Biochemist: The target is the PH domain of Saccharomyces cerevisiae sterol 3-beta-glucosyltransferase: SVKMSGNLNIRTKLIRSTRYWCVLKNHLFSMYTSSTELYFPVLTIDLREVQKIETQKHTLNGSATKTFKLYTDESTFKFNADSEFSAKSWVNALKKEQF

The starting nanobody is: QVQLVESGGGVVQAGGSLRLSCAASGSIVSLLPMAWYRQAPGNVRRLVAAISSDGRVTNYEDSVRGRFTISRDNAENTVSLQMNSLKPEDTAIYYCNVLGRYYRGRGEYESWGQGTQVTVSS

The two are predicted to dock like this:
């Protein structure tokens, strides 16, 4: 069953921030272009292959971080949630599914 | 690691049929959308057909719609491509893989099998 879902803004090597509907199910973290079409994700991350998941701790103004990162061997994925609470909730859920 | 082994290719006359099969190792494949791709000589590998993880939604390249049918058996961890009314332009090496970008282990998220050759003669 789905453990968590919601919109996140995602940054990749392309620099552009793109908003996806993200779904956590089992150890798979999948990203869709729409919350109403959940058949063909544009990206799926196997959380068991993620080495580290952390909130971004430093900002210039000390504002609450809405950003968290997933580190893999070949890529770092940056996610912006809509609030600090949402970011922390995502990180906690993602960490639980790494095993 | 997920390993994918394609089979079922061969040489057939135009108008004939073939059924390709993709055997996957490990249970994770049953949780993922899957696709068949093909690569003709001198061309890039292109998507042919896709199927959602539960098998209920499919999508096809326009040139094969109505002639090819993708299906899956999650209990057997297999994905199949029934190819009917084959044409010479269907000649290619056919590959199966997870649809979309999937990060699975160090340096292996774009791993491909050897594929299976389909040759359609006129």
């Amino acid at each position: 069953s789905v453990k968590m879902s919601g919109n996140l803004n995602i940054r990749t090597k392309l620099i552009r921030s793109t908003r996806y509907w993200c779904v956590l199910k089992n150890h798979l973290f999948s990203m869709y272009t729409s919350s109403t079409e959940l058949y063909f994700p544009v990206l799926t991350i196997d959380l068991r292959e993620v080495q580290k998941i952390e909130t971004q701790k430093h900002t210039l103004n000390g504002s609450a971080t809405k950003t968290f990162k997933l580190y893999t061997d070949e890529s770092t994925f940056k996610f912006n949630a809509d609030s600090e609470f949402s970011a922390k909730s995502w990180v906690n859920a993602l960490k639980k599914e790494q095993f | 690691q997920v390993q994918l082994v394609e089979s079922g290719g061969g040489v057939v006359q135009a108008g004939g049929s073939l059924r390709l099969s993709c055997a996957a190792s490990g249970s994770i494949v049953s949780l993922l959308p899957m696709a068949w791709y093909r690569q003709a000589p001198g061309n890039v590998r292109r998507l042919v057909a896709a199927i959602s993880s539960d098998g209920r939604v499919t999508n096809y390249e326009d040139s094969v719609r109505g002639r090819f049918t993708i299906s899956r058996d999650n209990a057997e961890n297999t994905v199949s491509l029934q190819m009917n009314s084959l044409k010479p332009e269907d000649t290619a090496i056919y590959y199966c893989n997870v649809l979309g970008r999937y990060y699975r282990g160090r340096g292996e998220y774009e791993s491909w099998g050897q594929g299976t050759q389909v040759t359609v003669s006129s």

Which site are we discussing?

Structural biologist: A target surface built around strand residues V42 to D46, along with L28, T72 and F77, loops bearing N26, H27, Y39 to P41, D73 and E74, and helical R48 and E49. Numbering runs sequentially along each chain, without an antibody scheme. All structures and binding effects here are computed, not measured. The starting nanobody, our first working design, has no reliably predicted pose.

Biochemist: Is the design with I28G in CDR1 and Y109F in CDR3 worse at binding?

Structural biologist: No, the predictions are comparable. Removing a side chain and a hydroxyl leaves the docking unresolved.

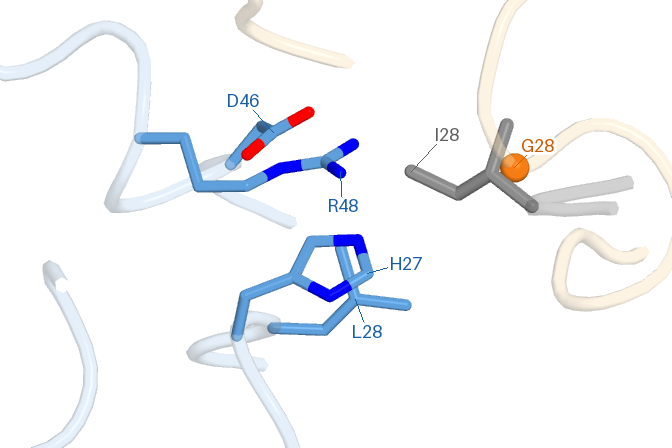
I28G near target H27, L28, D46 and R48, with the old side chain gray, the new orange and target residues blue. Dashes in these pictures mark polar contacts in a single prediction; the description keeps to bonds found in a majority of the models.

Biochemist: Do I51L in CDR2 and G105Q in CDR3 improve binding?

Structural biologist: No, predicted binding declines. Neither version docks convincingly, so contacts cannot say why.

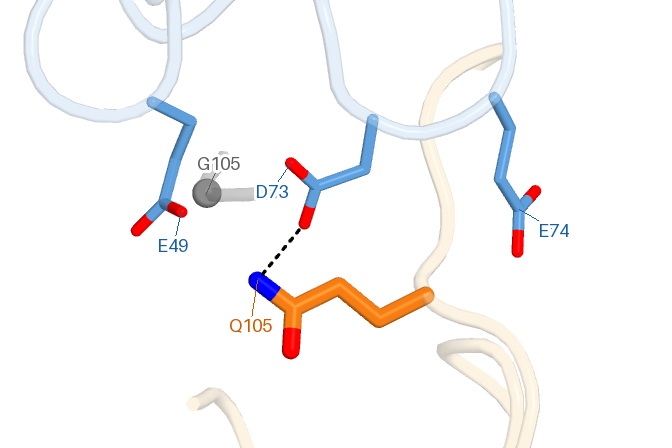
G105Q near target E49, D73 and E74, with the old binder laid onto the new pose.

Biochemist: What is your verdict on S52E and V57I in CDR2, with Y109R?

Structural biologist: A predicted hindrance. Two charges are added, but there is no trustworthy pose in which to judge them.

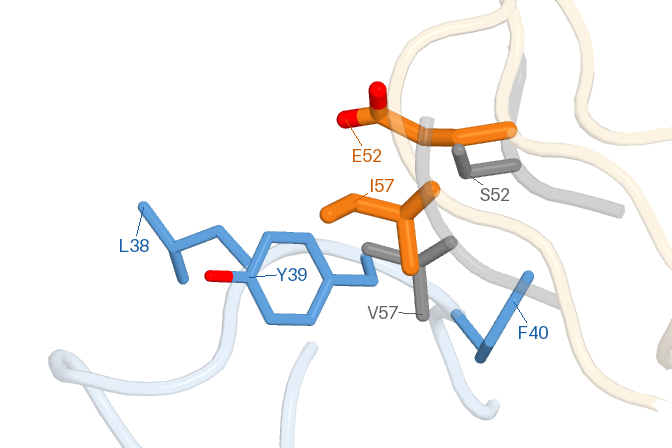
V57I and S52E near target L38, Y39 and F40.

Biochemist: Do R101H and Y103V in CDR3 gain affinity?

Structural biologist: Yes, predicted affinity improves, and this becomes the working design. A defined pose now emerges. Binder H101 forms backbone-to-backbone hydrogen bonds with target V42 and T44, packs against L43 and E74, and hydrogen-bonds to E74. Binder V103 pairs with the backbone of target T44 and D46 and nestles against I45, T72, E74 and F77.

CDR3 thus lies along the target strand like an extension of its sheet. Valine favors strand geometry, and both new side chains are more compact, which plausibly lets the backbones meet. Their separate shares are unknown.

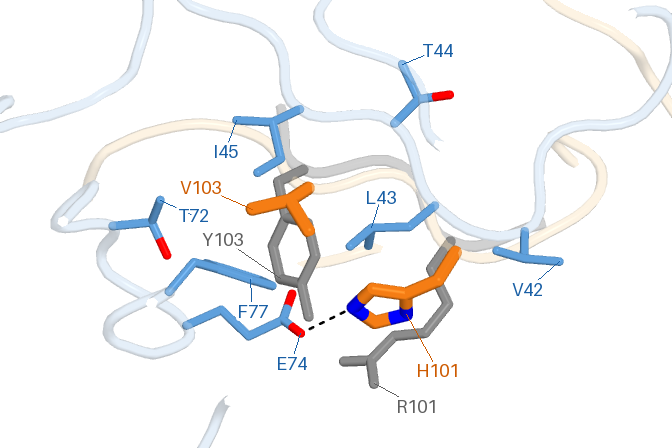
Y103V and R101H with target V42 to I45, T72, E74 and F77.

Biochemist: Is the I28F, I51V, R106K design worse than the working design?

Structural biologist: No, they are comparable in the models, so nothing is kept. Binder F28 packs against target H27, where isoleucine only brushed H27 and R48, and binder L31 gains target N26. Binder 51 still grazes target F40, while 106 keeps a faint touch on target D73 and loses E49 and Q51.

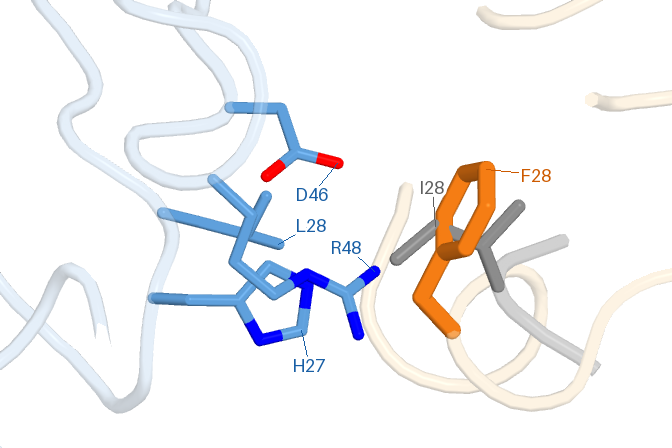
I28F near target H27, L28, D46 and R48.

Biochemist: Does binding improve with S52F, N59V and Y102A?

Structural biologist: No, predicted binding falls sharply and the pose is lost. In the working design, binder S52 packs against target Y39 and F40, N59 skims F40, and binder Y102 rests on target T44 and D46, hydrogen-bonding to D46. Alanine lacks that ring and hydroxyl, and phenylalanine may crowd position 52; either could matter.

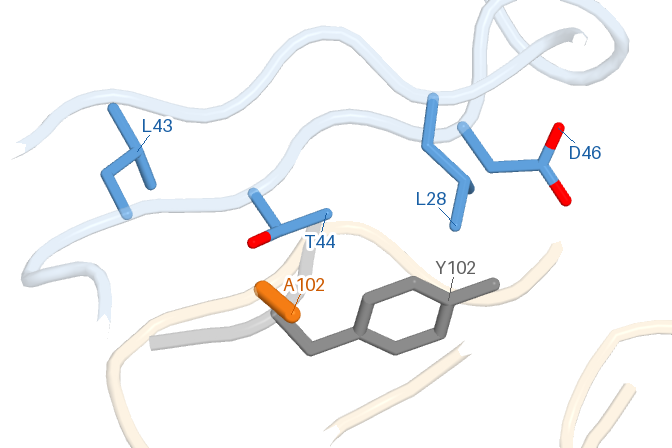
Y102A near target L28, L43, T44 and D46.

Biochemist: Are I51V and L99S a help, a hindrance or neither?

Structural biologist: A large predicted hindrance, with no dependable pose. Binder L99 in CDR3 packed against target F40, which I51 merely grazed. Shrinking both may loosen the support around that ring, though this says little about either replacement alone.

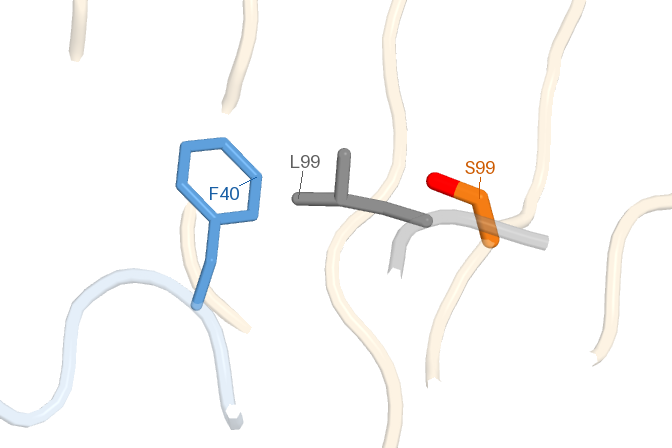
L99S near target F40.

Biochemist: Is S52F with V57W and Y109H a gain in affinity?

Structural biologist: No, predicted affinity drops steeply and the docking becomes uncertain. Binder S52 and V57 both lay against target Y39 and F40, while Y109 had no lasting contact. Two large rings may not fit where small side chains already meet the target's aromatics.

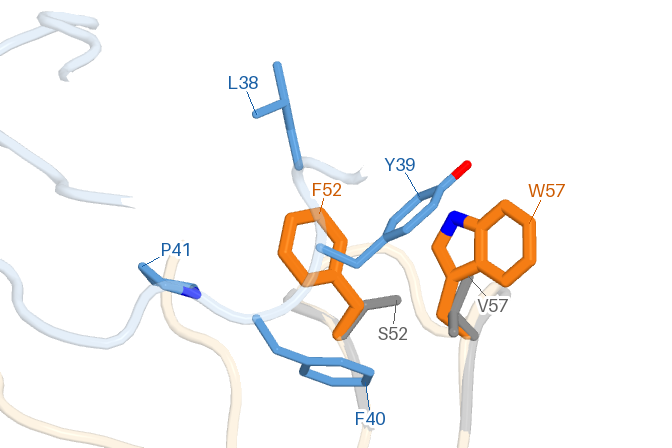
S52F and V57W, laid onto the earlier pose, near target L38 to P41.

Biochemist: Does the N59D, G105K, G107S design bind worse?

Structural biologist: No, it is predicted to be comparable, and is not adopted. Binder K105 forms a salt bridge with target E49, which glycine only brushed, but S107 loses the backbone hydrogen bond G107 made to target D73. The two may cancel. Binder 59 still skims target F40.

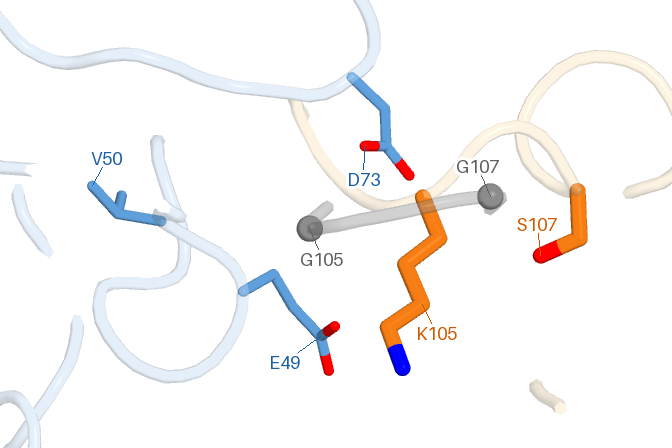
G105K and G107S near target E49, V50 and D73.

Biochemist: Do I28F and I51V by themselves improve binding?

Structural biologist: No, predicted binding is on a par, and the working design stands. Binder F28 turns light touches on target H27 and R48 into packing, and V51 still grazes target F40. More contact need not mean a better design.

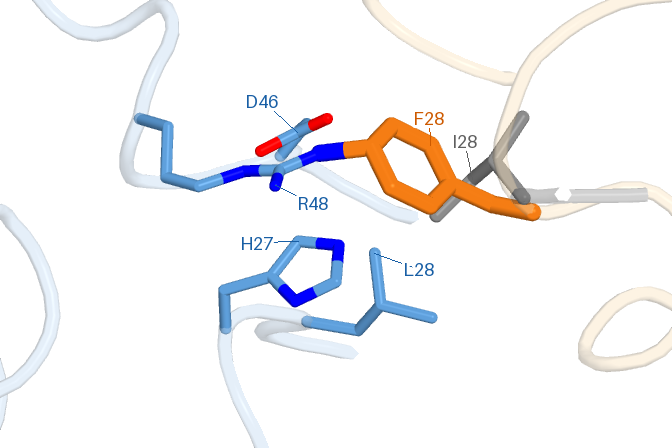
I28F beside target H27, L28, D46 and R48.

Biochemist: And your verdict on P33E in CDR1 with S52P?

Structural biologist: A severe predicted hindrance, leaving no clear pose. Binder P33 packed against target F40 and P41, and S52 against Y39 and F40. Glutamate brings charge to a largely nonpolar patch, while proline at 52 could distort CDR2.

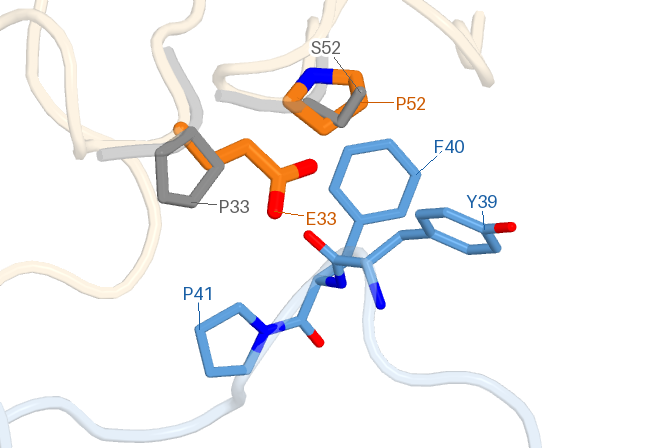
P33E and S52P, laid onto the earlier pose, near target Y39, F40 and P41.

Biochemist: Do I28N and V103Y raise affinity?

Structural biologist: No, they reduce predicted affinity, and the pose slips away. Binder I28 only brushed target H27 and R48, whereas V103 paired with the target strand and packed among I45, T72, E74 and F77. Restoring tyrosine probably overfills that space, although I28N may contribute.

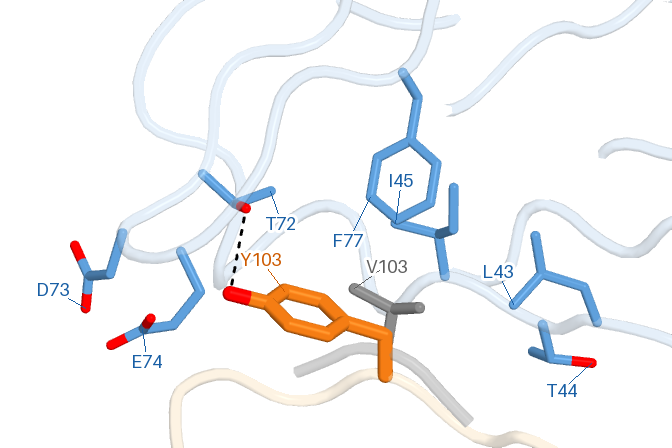
V103Y near target L43 to I45, T72 to E74 and F77.

Biochemist: Is the I51P, Y102E, E108G design a worse binder?

Structural biologist: Yes, far worse by prediction, with no settled pose. Binder Y102 hydrogen-bonded to target D46, which glutamate could repel instead. Binder I51 hardly met the target, but proline there could disrupt the nanobody's own strand. Binder E108 had no steady contact to lose.

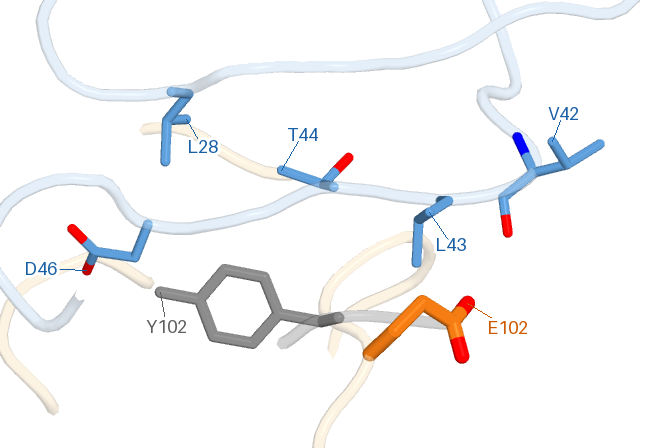
Y102E, laid onto the earlier pose, near target L28, V42 to T44 and D46.

Biochemist: Is binding improved by L31I in CDR1 with S52D?

Structural biologist: No, predicted binding declines and the docking is unresolved. Binder L31 packed against target L28, and isoleucine's different branching may fit less well. Aspartate at binder 52 would also put a charge against target Y39 and F40.

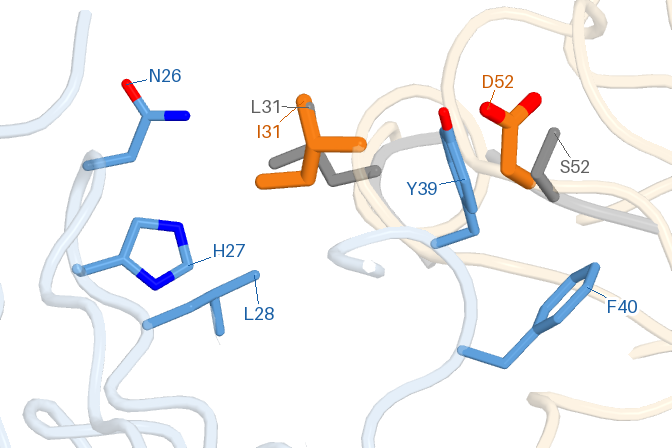
S52D and L31I near target N26 to L28, Y39 and F40.

Biochemist: Do I28F, I51F and G100D help or hinder?

Structural biologist: They hinder greatly in the prediction, and no firm pose remains. I28F has been tolerated, so suspicion falls on the others. Binder G100 lay lightly against target P41 and V42, where aspartate may not fit, and a ring at binder 51, near target F40, could disturb the nanobody's own packing.

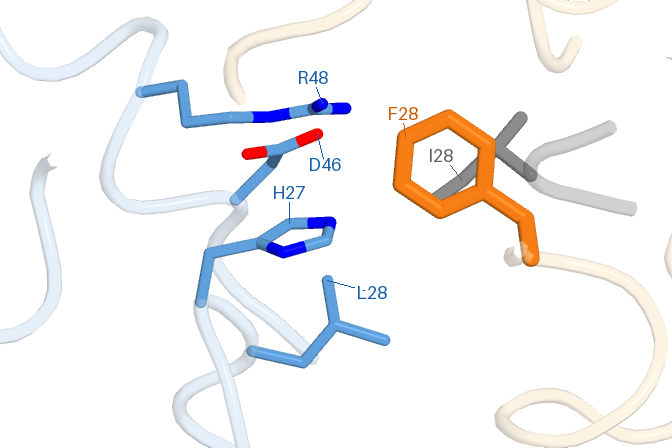
I28F near target H27, L28, D46 and R48.

Biochemist: Is L31Q with V57I and G100Y an affinity gain?

Structural biologist: No, predicted affinity falls, and the pose is uncertain. Binder 31 turns polar where it packed against target L28, 57 grows against target Y39 and F40, and 100 gains a ring beside target P41 and V42. Any of these might spoil the fit.

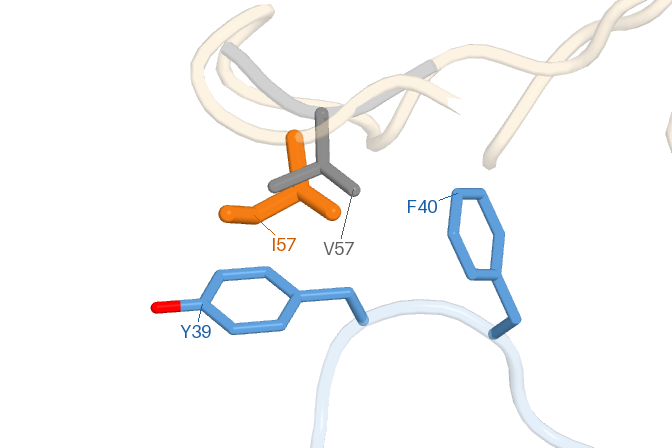
V57I near target Y39 and F40.

Biochemist: Is the design with L32T in CDR1 and G107R worse?

Structural biologist: Yes, it is predicted to be worse, without a reliable pose. Binder L32 lightly touched target L28 and T44, and G107 made a backbone hydrogen bond to target D73. Serine at 107 also lost that bond, so the loop may need glycine's flexibility to make it.

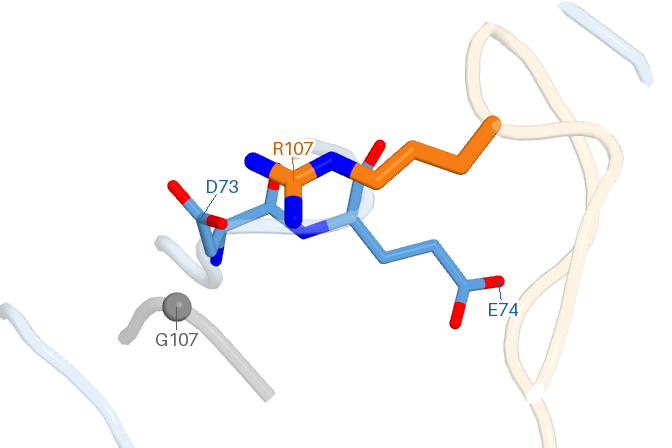
G107R, laid onto the earlier pose, near target D73 and E74.

Biochemist: Do I28F, L99S and Y109G together improve binding?

Structural biologist: Yes, predicted binding improves greatly, and this becomes the working design. Binder F28 packs against target N26, H27 and R48, where isoleucine just brushed the latter two. Binder S99 trades leucine's packing on target F40 for light touches on F40 and P41. Binder 109 has no steady contact before or after.

The contacts do not fully explain the gain: I28F appeared in neutral designs, and L99S in a much poorer one. Perhaps smaller residues at 99 and 109 let CDR3 settle differently, but the credit belongs to the combination.

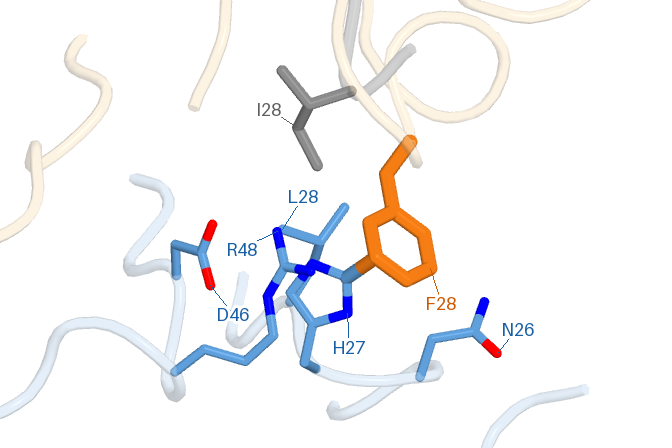
I28F with target N26 to L28, D46 and R48.

Biochemist: What is your verdict on M34L in CDR1 with R106K?

Structural biologist: A predicted help, and both are kept. Neither residue at binder 34 steadily touches the target, and K106, like the arginine, packs against target D73 with a backbone hydrogen bond. Binder E108 now approaches target E49, an unfavorable pairing of like charges. These contacts leave the improvement unexplained.

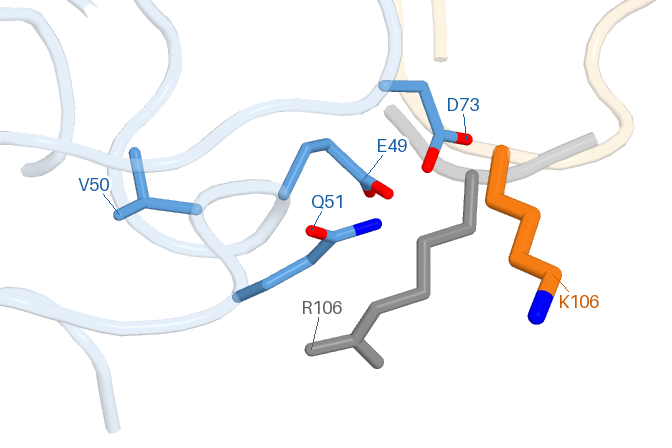
R106K near target E49, V50, Q51 and D73.

Biochemist: Which design is best overall?

Structural biologist: That one, carrying I28F, M34L, L99S, R101H, Y103V, R106K and Y109G: QVQLVESGGGVVQAGGSLRLSCAASGSFVSLLPLAWYRQAPGNVRRLVAAISSDGRVTNYEDSVRGRFTISRDNAENTVSLQMNSLKPEDTAIYYCNVSGHYVRGKGEGESWGQGTQVTVSS

It is predicted to bind far better than the start, though confidence in its interface is only moderate.

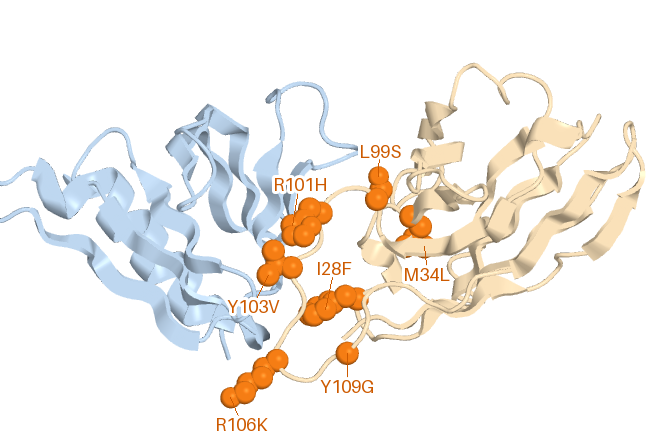
The whole final complex, target pale blue and binder pale orange, with side chains that differ from the start as orange spheres.

Biochemist: What does this target want from a binder?

Structural biologist: The predictions favor a CDR3 that pairs backbones with target V42 and T44. Histidine at binder 101 also hydrogen-bonds to target E74, tyrosine at 102 covers T44, and compact valine at 103 fits among I45, T72, E74 and F77.

On one side, target Y39, F40 and P41 suit small, uncharged partners: binder P33, A50, S52, V57 and N59. Elsewhere, binder L31 and L32 cover target L28, binder F28 spreads over target N26, H27 and R48, and binder K106 holds target D73. Small S99 and G109 are favored in combination with F28.

The predictions argue against bulk at binder 100 or 103, against rings, charge or proline at 52, and against acids at 33, 100 or 102. Those warnings all come from combined replacements, and L99S shows how differently the same one can fare in different company.